The target was a bacterial luciferase-like domain-containing protein.

Target sequence: MFYYLTEDRRQAEELLVEVVSPTLGRSVELLRERLLIGTPAECAEKLTRLQAAGVQRVFLWPVEDETSQLVRFHEQVLPQLPS

Starting minibinder sequence: QKIKIFNLAPLKGKLSKEDRKEAIKALRERARFFKRRIKILKKKPKKSPKDKKEIKRAKRDLKKAKRLIKRLKKGKGSPKSDDDFELIYIVNLN

Modelled complex:
């Protein structure tokens, strides 16, 4: 599961259009729905839905800025997930 | 239980054969991403310093992904380097 956490929706869309869609060879619409590219709250909601659907493990790959994105995921996404 | 991000190393002896196959599949997708990313960036007529750094990073990470795939196929879960394990992050949702 590719991810990128940002509060800047322009940045999220630019990443989908310019980087992720051409690299994966999939439509922006599909990738926006399926990937964890957006705000921490949006990403937590998607992970919560996957958990409710019975998904036990998700492999994560930050699209860019690996070190800062891992920190952001740990600090801003994980606390919002059910326990 | 809180969901955590962690490398595969703590799970080495606990991964089922099915989980190992899934990890290999996931790493192949990531390797394909790096390979395509390098190709796209190399085609740019003028590369910024950011583009050049990204090419270098993607080449490094492609090599790491290929090494980790080989190790998982051999059934050896131990990394030789911490850098190799940084490519695999797992969130447990159970």
């Amino acid at each position: 599961m590719f991810y990128y956490l940002t509060e800047d929706r322009r940045q999220a869309e630019e990443l989908l259009v310019e980087v992720v869609s051409p690299t994966l060879g999939r439509s922006v619409e599909l990738l926006r729905e399926r990937l964890l590219i957006g705000t921490p709250a949006e990403c937590a909601e998607k992970l919560t839905r996957l958990q409710a659907a019975g998904v036990q493990r998700v492999f994560l790959w930050p699209v860019e800025d690996e070190t800062s994105q891992l920190v952001r995921f740990h600090e801003q996404v994980l606390p919002q997930l059910p326990s | 239980q809180k969901i955590k991000i962690f490398n595969l190393a703590p799970l080495k002896g606990k991964l089922s054969k099915e989980d190992r196959k899934e990890a290999i599949k996931a790493l192949r997708e990531r390797a394909r991403f790096f390979k395509r990313r390098i190709k796209i960036l190399k085609k740019k007529p003028k590369k910024s310093p950011k583009d050049k750094k990204e090419i270098k990073r993607a080449k490094r990470d492609l090599k790491k992904a290929k090494r980790l795939i080989k190790r998982l196929k051999k059934g050896k879960g131990s990394p030789k380097s911490d850098d190799d394990f940084e490519l695999i992050y797992i969130v447990n949702l159970n």

No experiment stands behind the structures or the binding outcomes described here; both are predictions.

When histidine in place of Arg30 and aspartate in place of Arg37 were introduced into the starting design, predicted binding was weakened. Both arginines belonged to the binder's second helix, where Arg30 had rested against target Trp61 and Arg37 against target Val19. The variant could not be placed reliably on the target. Shorter side chains may have failed to reach these nonpolar partners, and the starting design remained the incumbent.

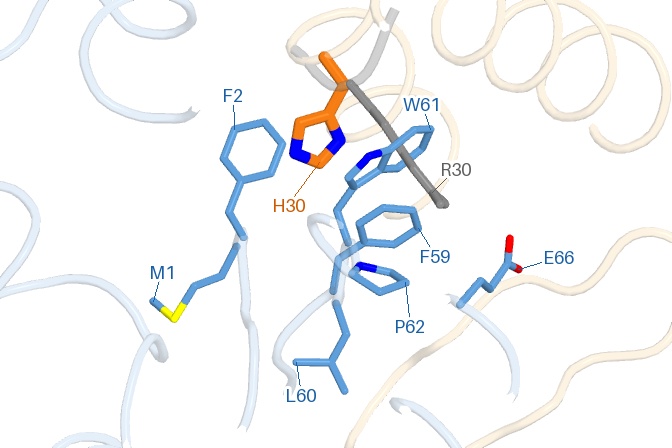
Histidine in place of binder Arg30 near target Phe2, Trp61 and Glu66, with the old side chain gray, the new one orange and target residues blue. Dashes in these pictures mark polar contacts in a single prediction; the discussion ignores those that don't recur across predictions.

With methionine in place of Arg37 and alanine in place of Leu93, the binder was expected to bind less avidly. Leu93, in the binder's C-terminal loop, had nestled among target Gln51, Val55, Gln56 and Val58, a patch that alanine would scarcely fill. Again no reliable complex emerged, so neither change could be singled out, and both were dropped.

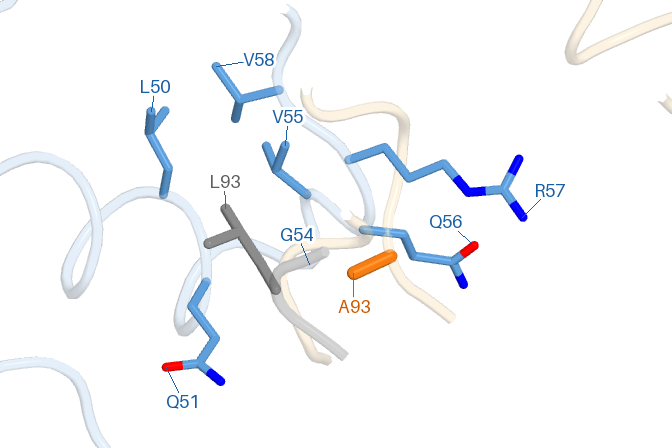
Alanine in place of binder Leu93 near target Gln51, Val55 and Val58, with the variant laid onto the earlier pose.

According to the structural model, asparagine in place of Asp61 and leucine in place of Tyr89 increased binding. Asp61, in the binder's third helix, had faced the like charge of target Glu66, whereas the neutral asparagine formed a hydrogen bond with it. Binder Arg57 also gained a salt bridge to that glutamate. On the binder's second strand, Leu89 gave up tyrosine's hydrogen bond to Glu66 but kept the backbone pairing with target Leu60, and it settled among target Tyr3, Leu60, Leu70 and Phe73. Relief of repulsion and better hydrophobic packing were both plausible causes. This variant became the incumbent.

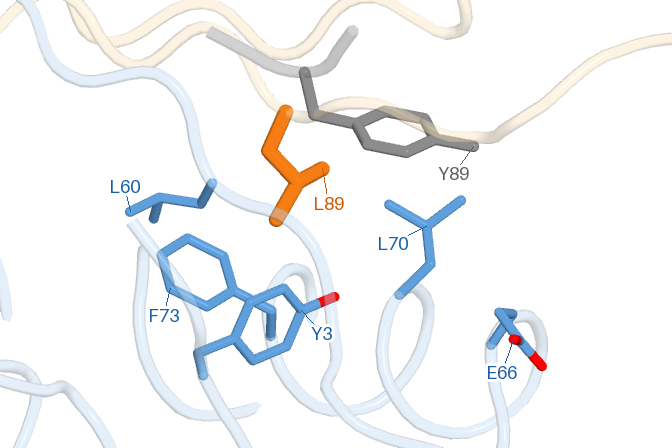
Leucine in place of binder Tyr89 among target Tyr3, Leu60, Glu66, Leu70 and Phe73.

When aspartate in place of Glu22 and arginine in place of Leu93 were introduced, predicted binding was essentially unchanged. Asp22, in the second helix, stayed against target Phe59 and added a salt bridge to target Arg57. Arg93 lost leucine's hold on target Gln51, Val55 and Gln56, and the binder shifted, bringing its Leu87 against target Phe59 and Trp61. Gains and losses may have cancelled, and the incumbent stayed.

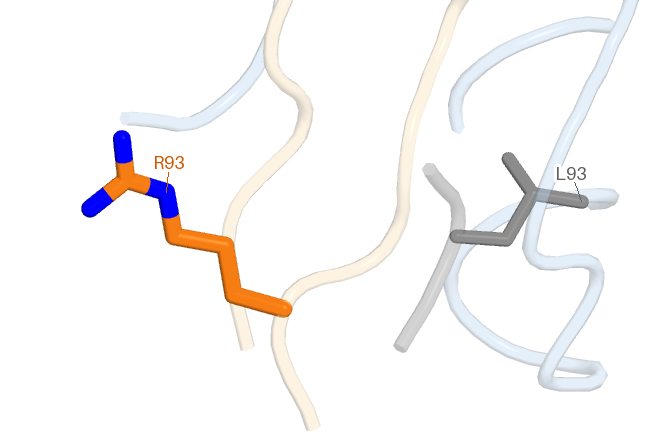
Arginine in place of binder Leu93, with the old binder laid onto the new pose and no target residue near enough to draw.

With tryptophan in place of Arg30 and arginine in place of Val91, the binder was predicted to bind much as before. Trp30 touched target Phe2 as well as Trp61 but lacked the arginine's polar bonds to target Pro62 and Glu66. Val91 had paired with the backbone of target Val58 and lain against Phe73; in a shifted pose, Arg91 instead approached the like charge of target Arg57. The added aromatic packing perhaps offset these losses. Neither change was kept.

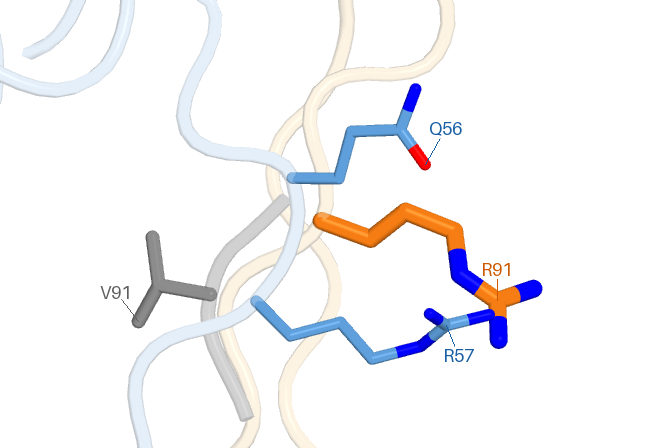
Arginine in place of binder Val91 near target Gln56 and Arg57, with the old binder laid onto the new pose.

In the model, phenylalanine in place of Ala26 and glutamine in place of Asn92 left binding about the same. Phe26, in the second helix, added target Leu60 to alanine's partners, Phe59 and Trp61. Gln92, on the second strand, kept a hydrogen bond to target Arg57 and added one to the backbone of target Gln56. Binder Arg30, however, lost its salt bridge to target Glu66. There was apparently room for a ring at position 26, but the incumbent stood.

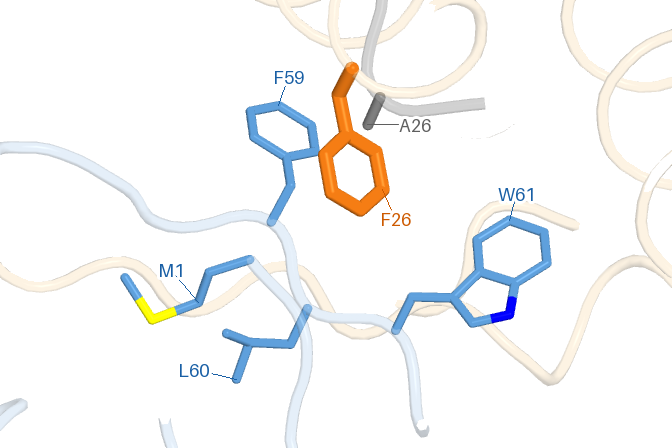
Phenylalanine in place of binder Ala26 beside target Phe59, Leu60 and Trp61.

When tyrosine in place of Gln1, leucine in place of Ala26, tyrosine in place of Arg30 and alanine in place of Ile88 were introduced, predicted binding was weakened. Tyr1 lost glutamine's contacts with target Gln51 and Ser83, while Leu26 merely kept alanine's partners. Tyr30, like tryptophan, traded polar bonds for contact with target Phe2. Ala88, just before the second strand, gave up isoleucine's packing against target Phe59. The lost contacts probably outweighed the gains, and the set was discarded.

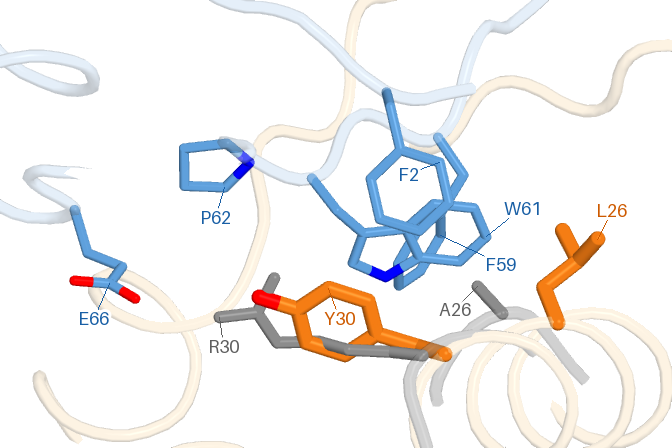
Tyrosine in place of binder Arg30 and leucine in place of Ala26 near target Phe2, Phe59 and Trp61.

With leucine in place of Phe33 and tyrosine in place of Arg37, the binder was expected to bind far less avidly and could not be positioned with confidence. Phe33 had spanned target Phe2, Thr23 and Leu24 from the second helix, a surface that leucine might cover poorly. Because Arg37 had also been removed from target Val19, the cause remained ambiguous. The incumbent was retained.

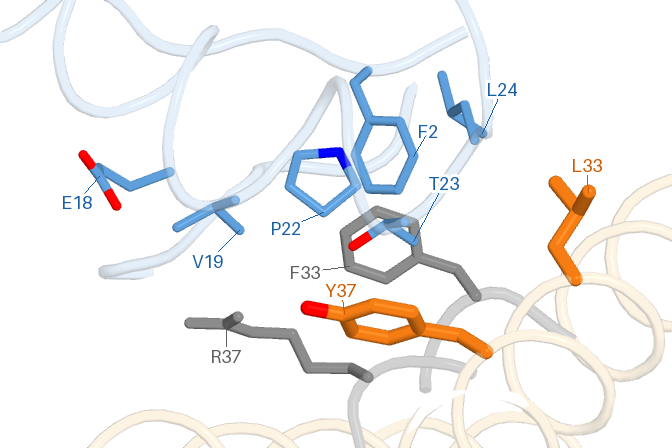
Leucine in place of binder Phe33 and tyrosine in place of Arg37 near target Phe2, Val19, Thr23 and Leu24.

According to the model, tyrosine in place of Ile40, lysine in place of Asn61, leucine in place of Val91 and isoleucine in place of Asn94 decreased binding sharply. Tyr40, in the second helix, kept contact with target Pro22 but lost Thr23. Otherwise the contacts looked favorable: Lys61 formed a salt bridge with target Glu66, Leu91 additionally reached target Leu47 and Leu60, and the terminal Ile94 remained against target Gln56. They did not explain so large a decline, and none of the changes was kept.

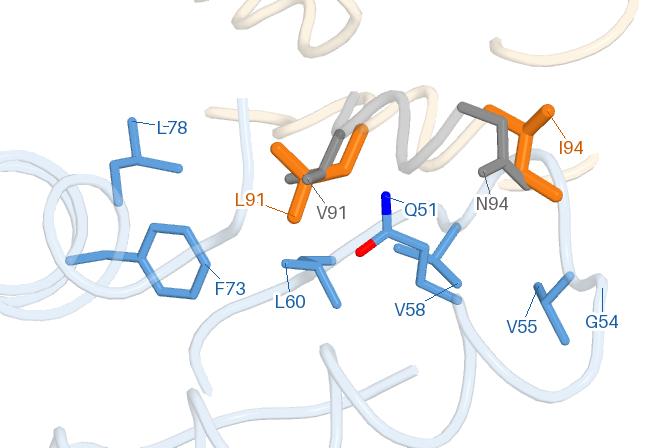
Leucine in place of binder Val91 and isoleucine in place of Asn94 near target Gln51, Val58, Leu60 and Phe73.

When serine in place of Gln1, alanine in place of Ile3, leucine in place of Ile5 and phenylalanine in place of Leu87 were introduced, predicted binding hardly moved. Ser1 only grazed target Pro82 and Ser83, and Ala3 loosened its contact with target Leu78 and Leu81. Conversely, Leu5 on the first strand added target Phe73, and Phe87 in a loop extended from target Leu70 to Pro62 and Glu66. Packing seemed merely redistributed, and the incumbent stayed.

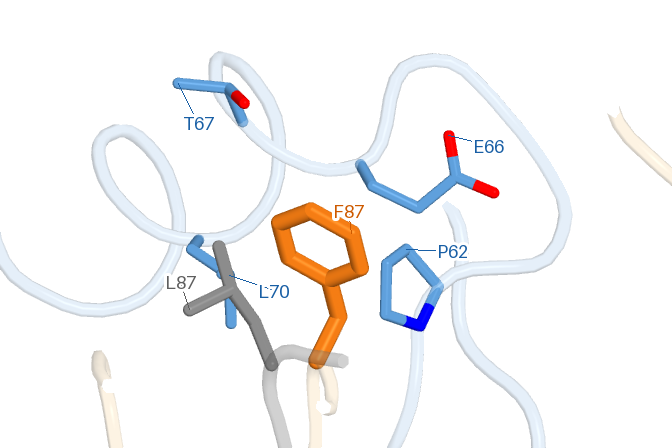
Phenylalanine in place of binder Leu87 near target Pro62, Glu66 and Leu70.

With alanine in place of Asp19 and isoleucine in place of Arg37, the binder was predicted to bind far less avidly, and the pair was rejected. Asp19, in the second helix, had formed a salt bridge with target Arg57; the variant yielded no dependable complex. Aspartate, methionine, tyrosine and isoleucine at position 37 had now all accompanied that result. This implicated the loss of Arg37, although it was never changed alone.

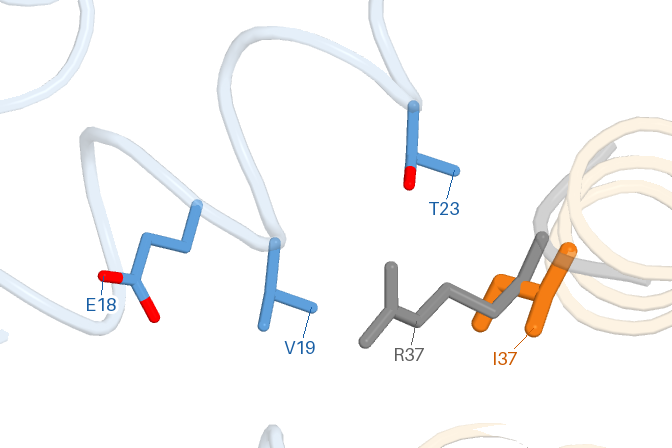
Isoleucine in place of binder Arg37 near target Glu18, Val19 and Thr23.

In the model, alanine in place of Gln1, isoleucine in place of Glu22, alanine in place of Leu89 and serine in place of Asn92 decreased binding. Ala1 found target Leu81 and Pro82, and Ile22 stayed against target Phe59, but Ser92 lost the hydrogen bond to target Arg57. Ala89 preserved the backbone pairing while withdrawing from target Tyr3, Leu70 and Phe73. Underfilling that hydrophobic pocket was a likely contributor, and the incumbent remained.

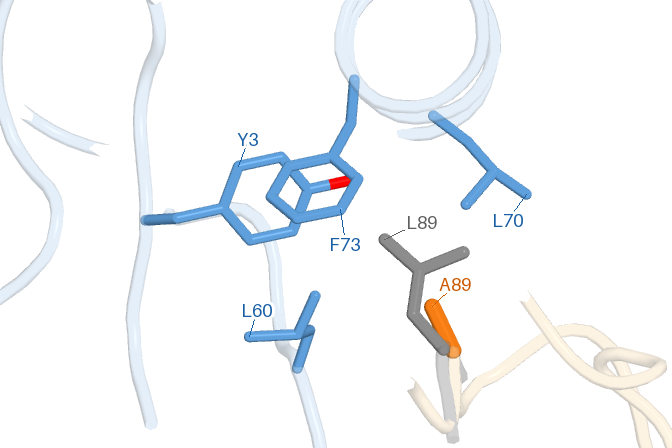
Alanine in place of binder Leu89 among target Tyr3, Leu60, Leu70 and Phe73.

When leucine in place of Ile5, glutamate in place of Asp19, lysine in place of Asn61 and aspartate in place of Asn92 were introduced, predicted binding was weakened. Leu5 this time moved from target His74 and Leu78 to Leu70, and Glu19 failed to keep the salt bridge to target Arg57. Asp92 paired with that arginine, and Lys61 with target Glu66, but complementary charges apparently did not make up for the losses. The variant was set aside.

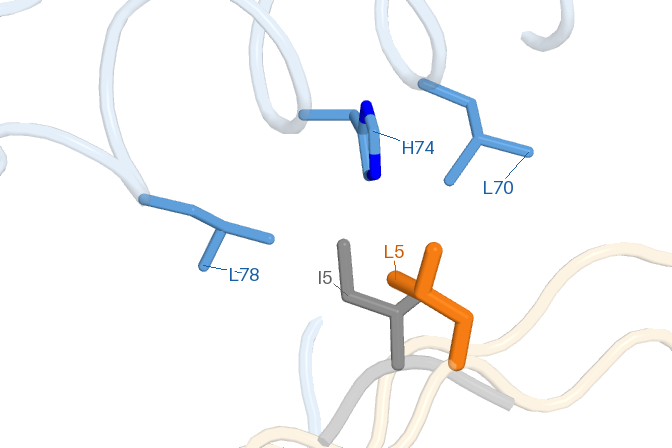
Leucine in place of binder Ile5 near target Leu70, His74 and Leu78.

With serine in place of Gln1 and valine in place of Asp19, the binder was expected to bind more avidly. Ser1 again only brushed the target's C-terminus. Binder Val19 lay against target Arg57, whose long side chain offers a nonpolar flank, while binder Glu22 took over the salt bridge and binder Ala23 met target Phe59. This division of packing and charge pairing may explain the gain, though valine was not tested alone. The variant became the incumbent.

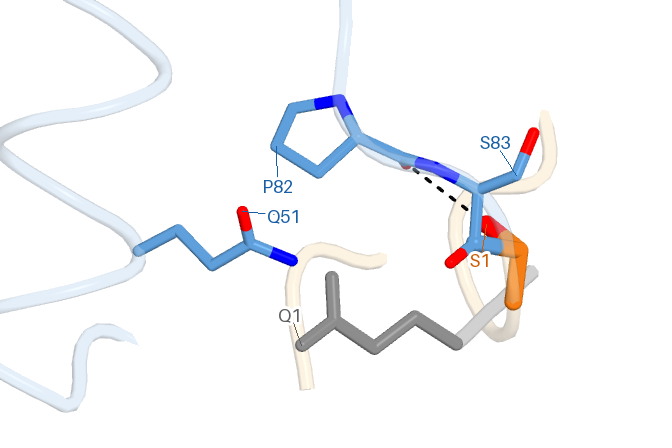
Serine in place of binder Gln1 near target Gln51, Pro82 and Ser83.

According to the model, leucine in place of Arg30, arginine in place of Lys70, tyrosine in place of Ile90 and arginine in place of Asn92 increased binding. Arg30 had by then touched only target Trp61, and Leu30 added Phe2. Tyr90, on the second strand, kept isoleucine's partners, target Arg57 and Phe59. Position 70, in the third helix, stayed clear of the target. Arg92 lost the hydrogen bond to target Arg57, which gained a salt bridge with binder Glu18. Better coverage of the aromatic surface may have helped, but credit could not be divided. All four changes were carried forward.

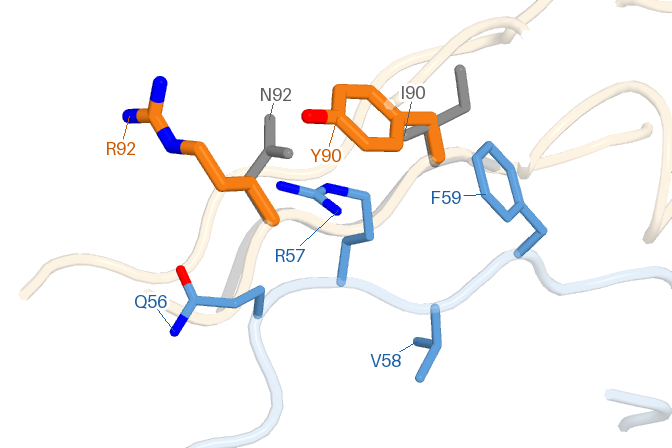
Tyrosine in place of binder Ile90 and arginine in place of Asn92 beside target Gln56, Arg57 and Phe59.

When aspartate in place of binder Arg57 and glutamate in place of Leu89 were introduced, predicted binding was greatly weakened. The arginine, in the third helix, had bonded to target Glu66 and the backbone of target Val63, while Leu89 had occupied the hydrophobic pocket. The pose shifted, and neither acid kept a lasting contact. Negative charge was presumably unwelcome both beside a glutamate and among nonpolar side chains. The incumbent stood.

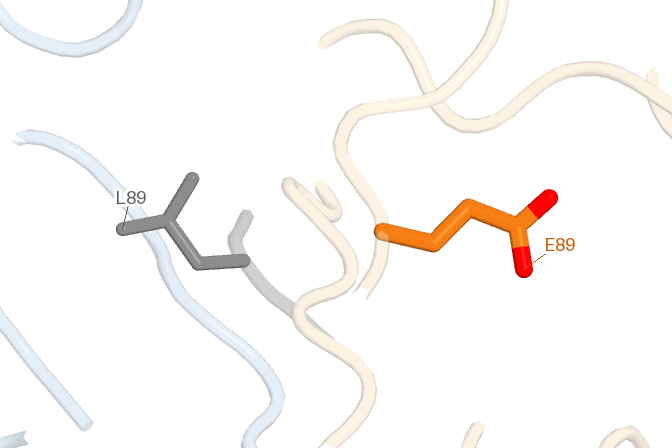
Glutamate in place of binder Leu89, with the old binder laid onto the new pose and no target residue near enough to draw.

The best design overall thus carried Ser1, Val19, Leu30, Asn61, Arg70, Leu89, Tyr90 and Arg92. It was predicted to bind far better than the starting design, with a confidently modelled interface.

Final sequence: SKIKIFNLAPLKGKLSKEVRKEAIKALRELARFFKRRIKILKKKPKKSPKDKKEIKRAKRNLKKAKRLIRRLKKGKGSPKSDDDFELILYVRLN

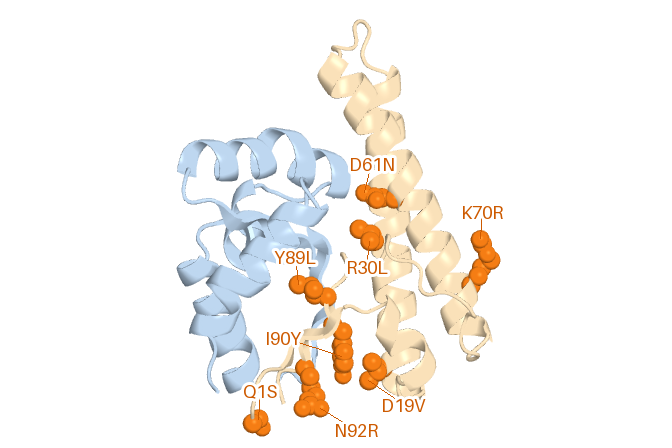
The whole final complex, with the target pale blue, the binder pale orange and the side chains that differ from the start as orange spheres.

The predictions favored a binder that paired its backbone, through positions 89, 91 and 93, with target Leu60, Val58 and Gln56. Leucine suited position 89, facing target Tyr3, Leu70 and Phe73, and Val91, Ile3 and Ile5 extended the hydrophobic contact toward the target's C-terminus. Along the second helix, they favored nonpolar side chains, Ala26, Leu30 and Phe33, over the target's Phe59, Trp61 and Phe2, with Arg37 retained beside target Val19. Target Arg57 was best served by packing from binder Val19 and Tyr90 and by salt bridges from binder Glu18 and Glu22. Target Glu66 was best met by binder Arg57 and a neutral Asn61.

Because every change was made in company, these preferences remained inferences. The predictions argued against replacing Arg37, shrinking Phe33, putting alanine or glutamate at position 89, or placing acids near target Glu66. They also cautioned against counting on a new salt bridge, since both designs with Lys61 formed one and were still computed to bind less well.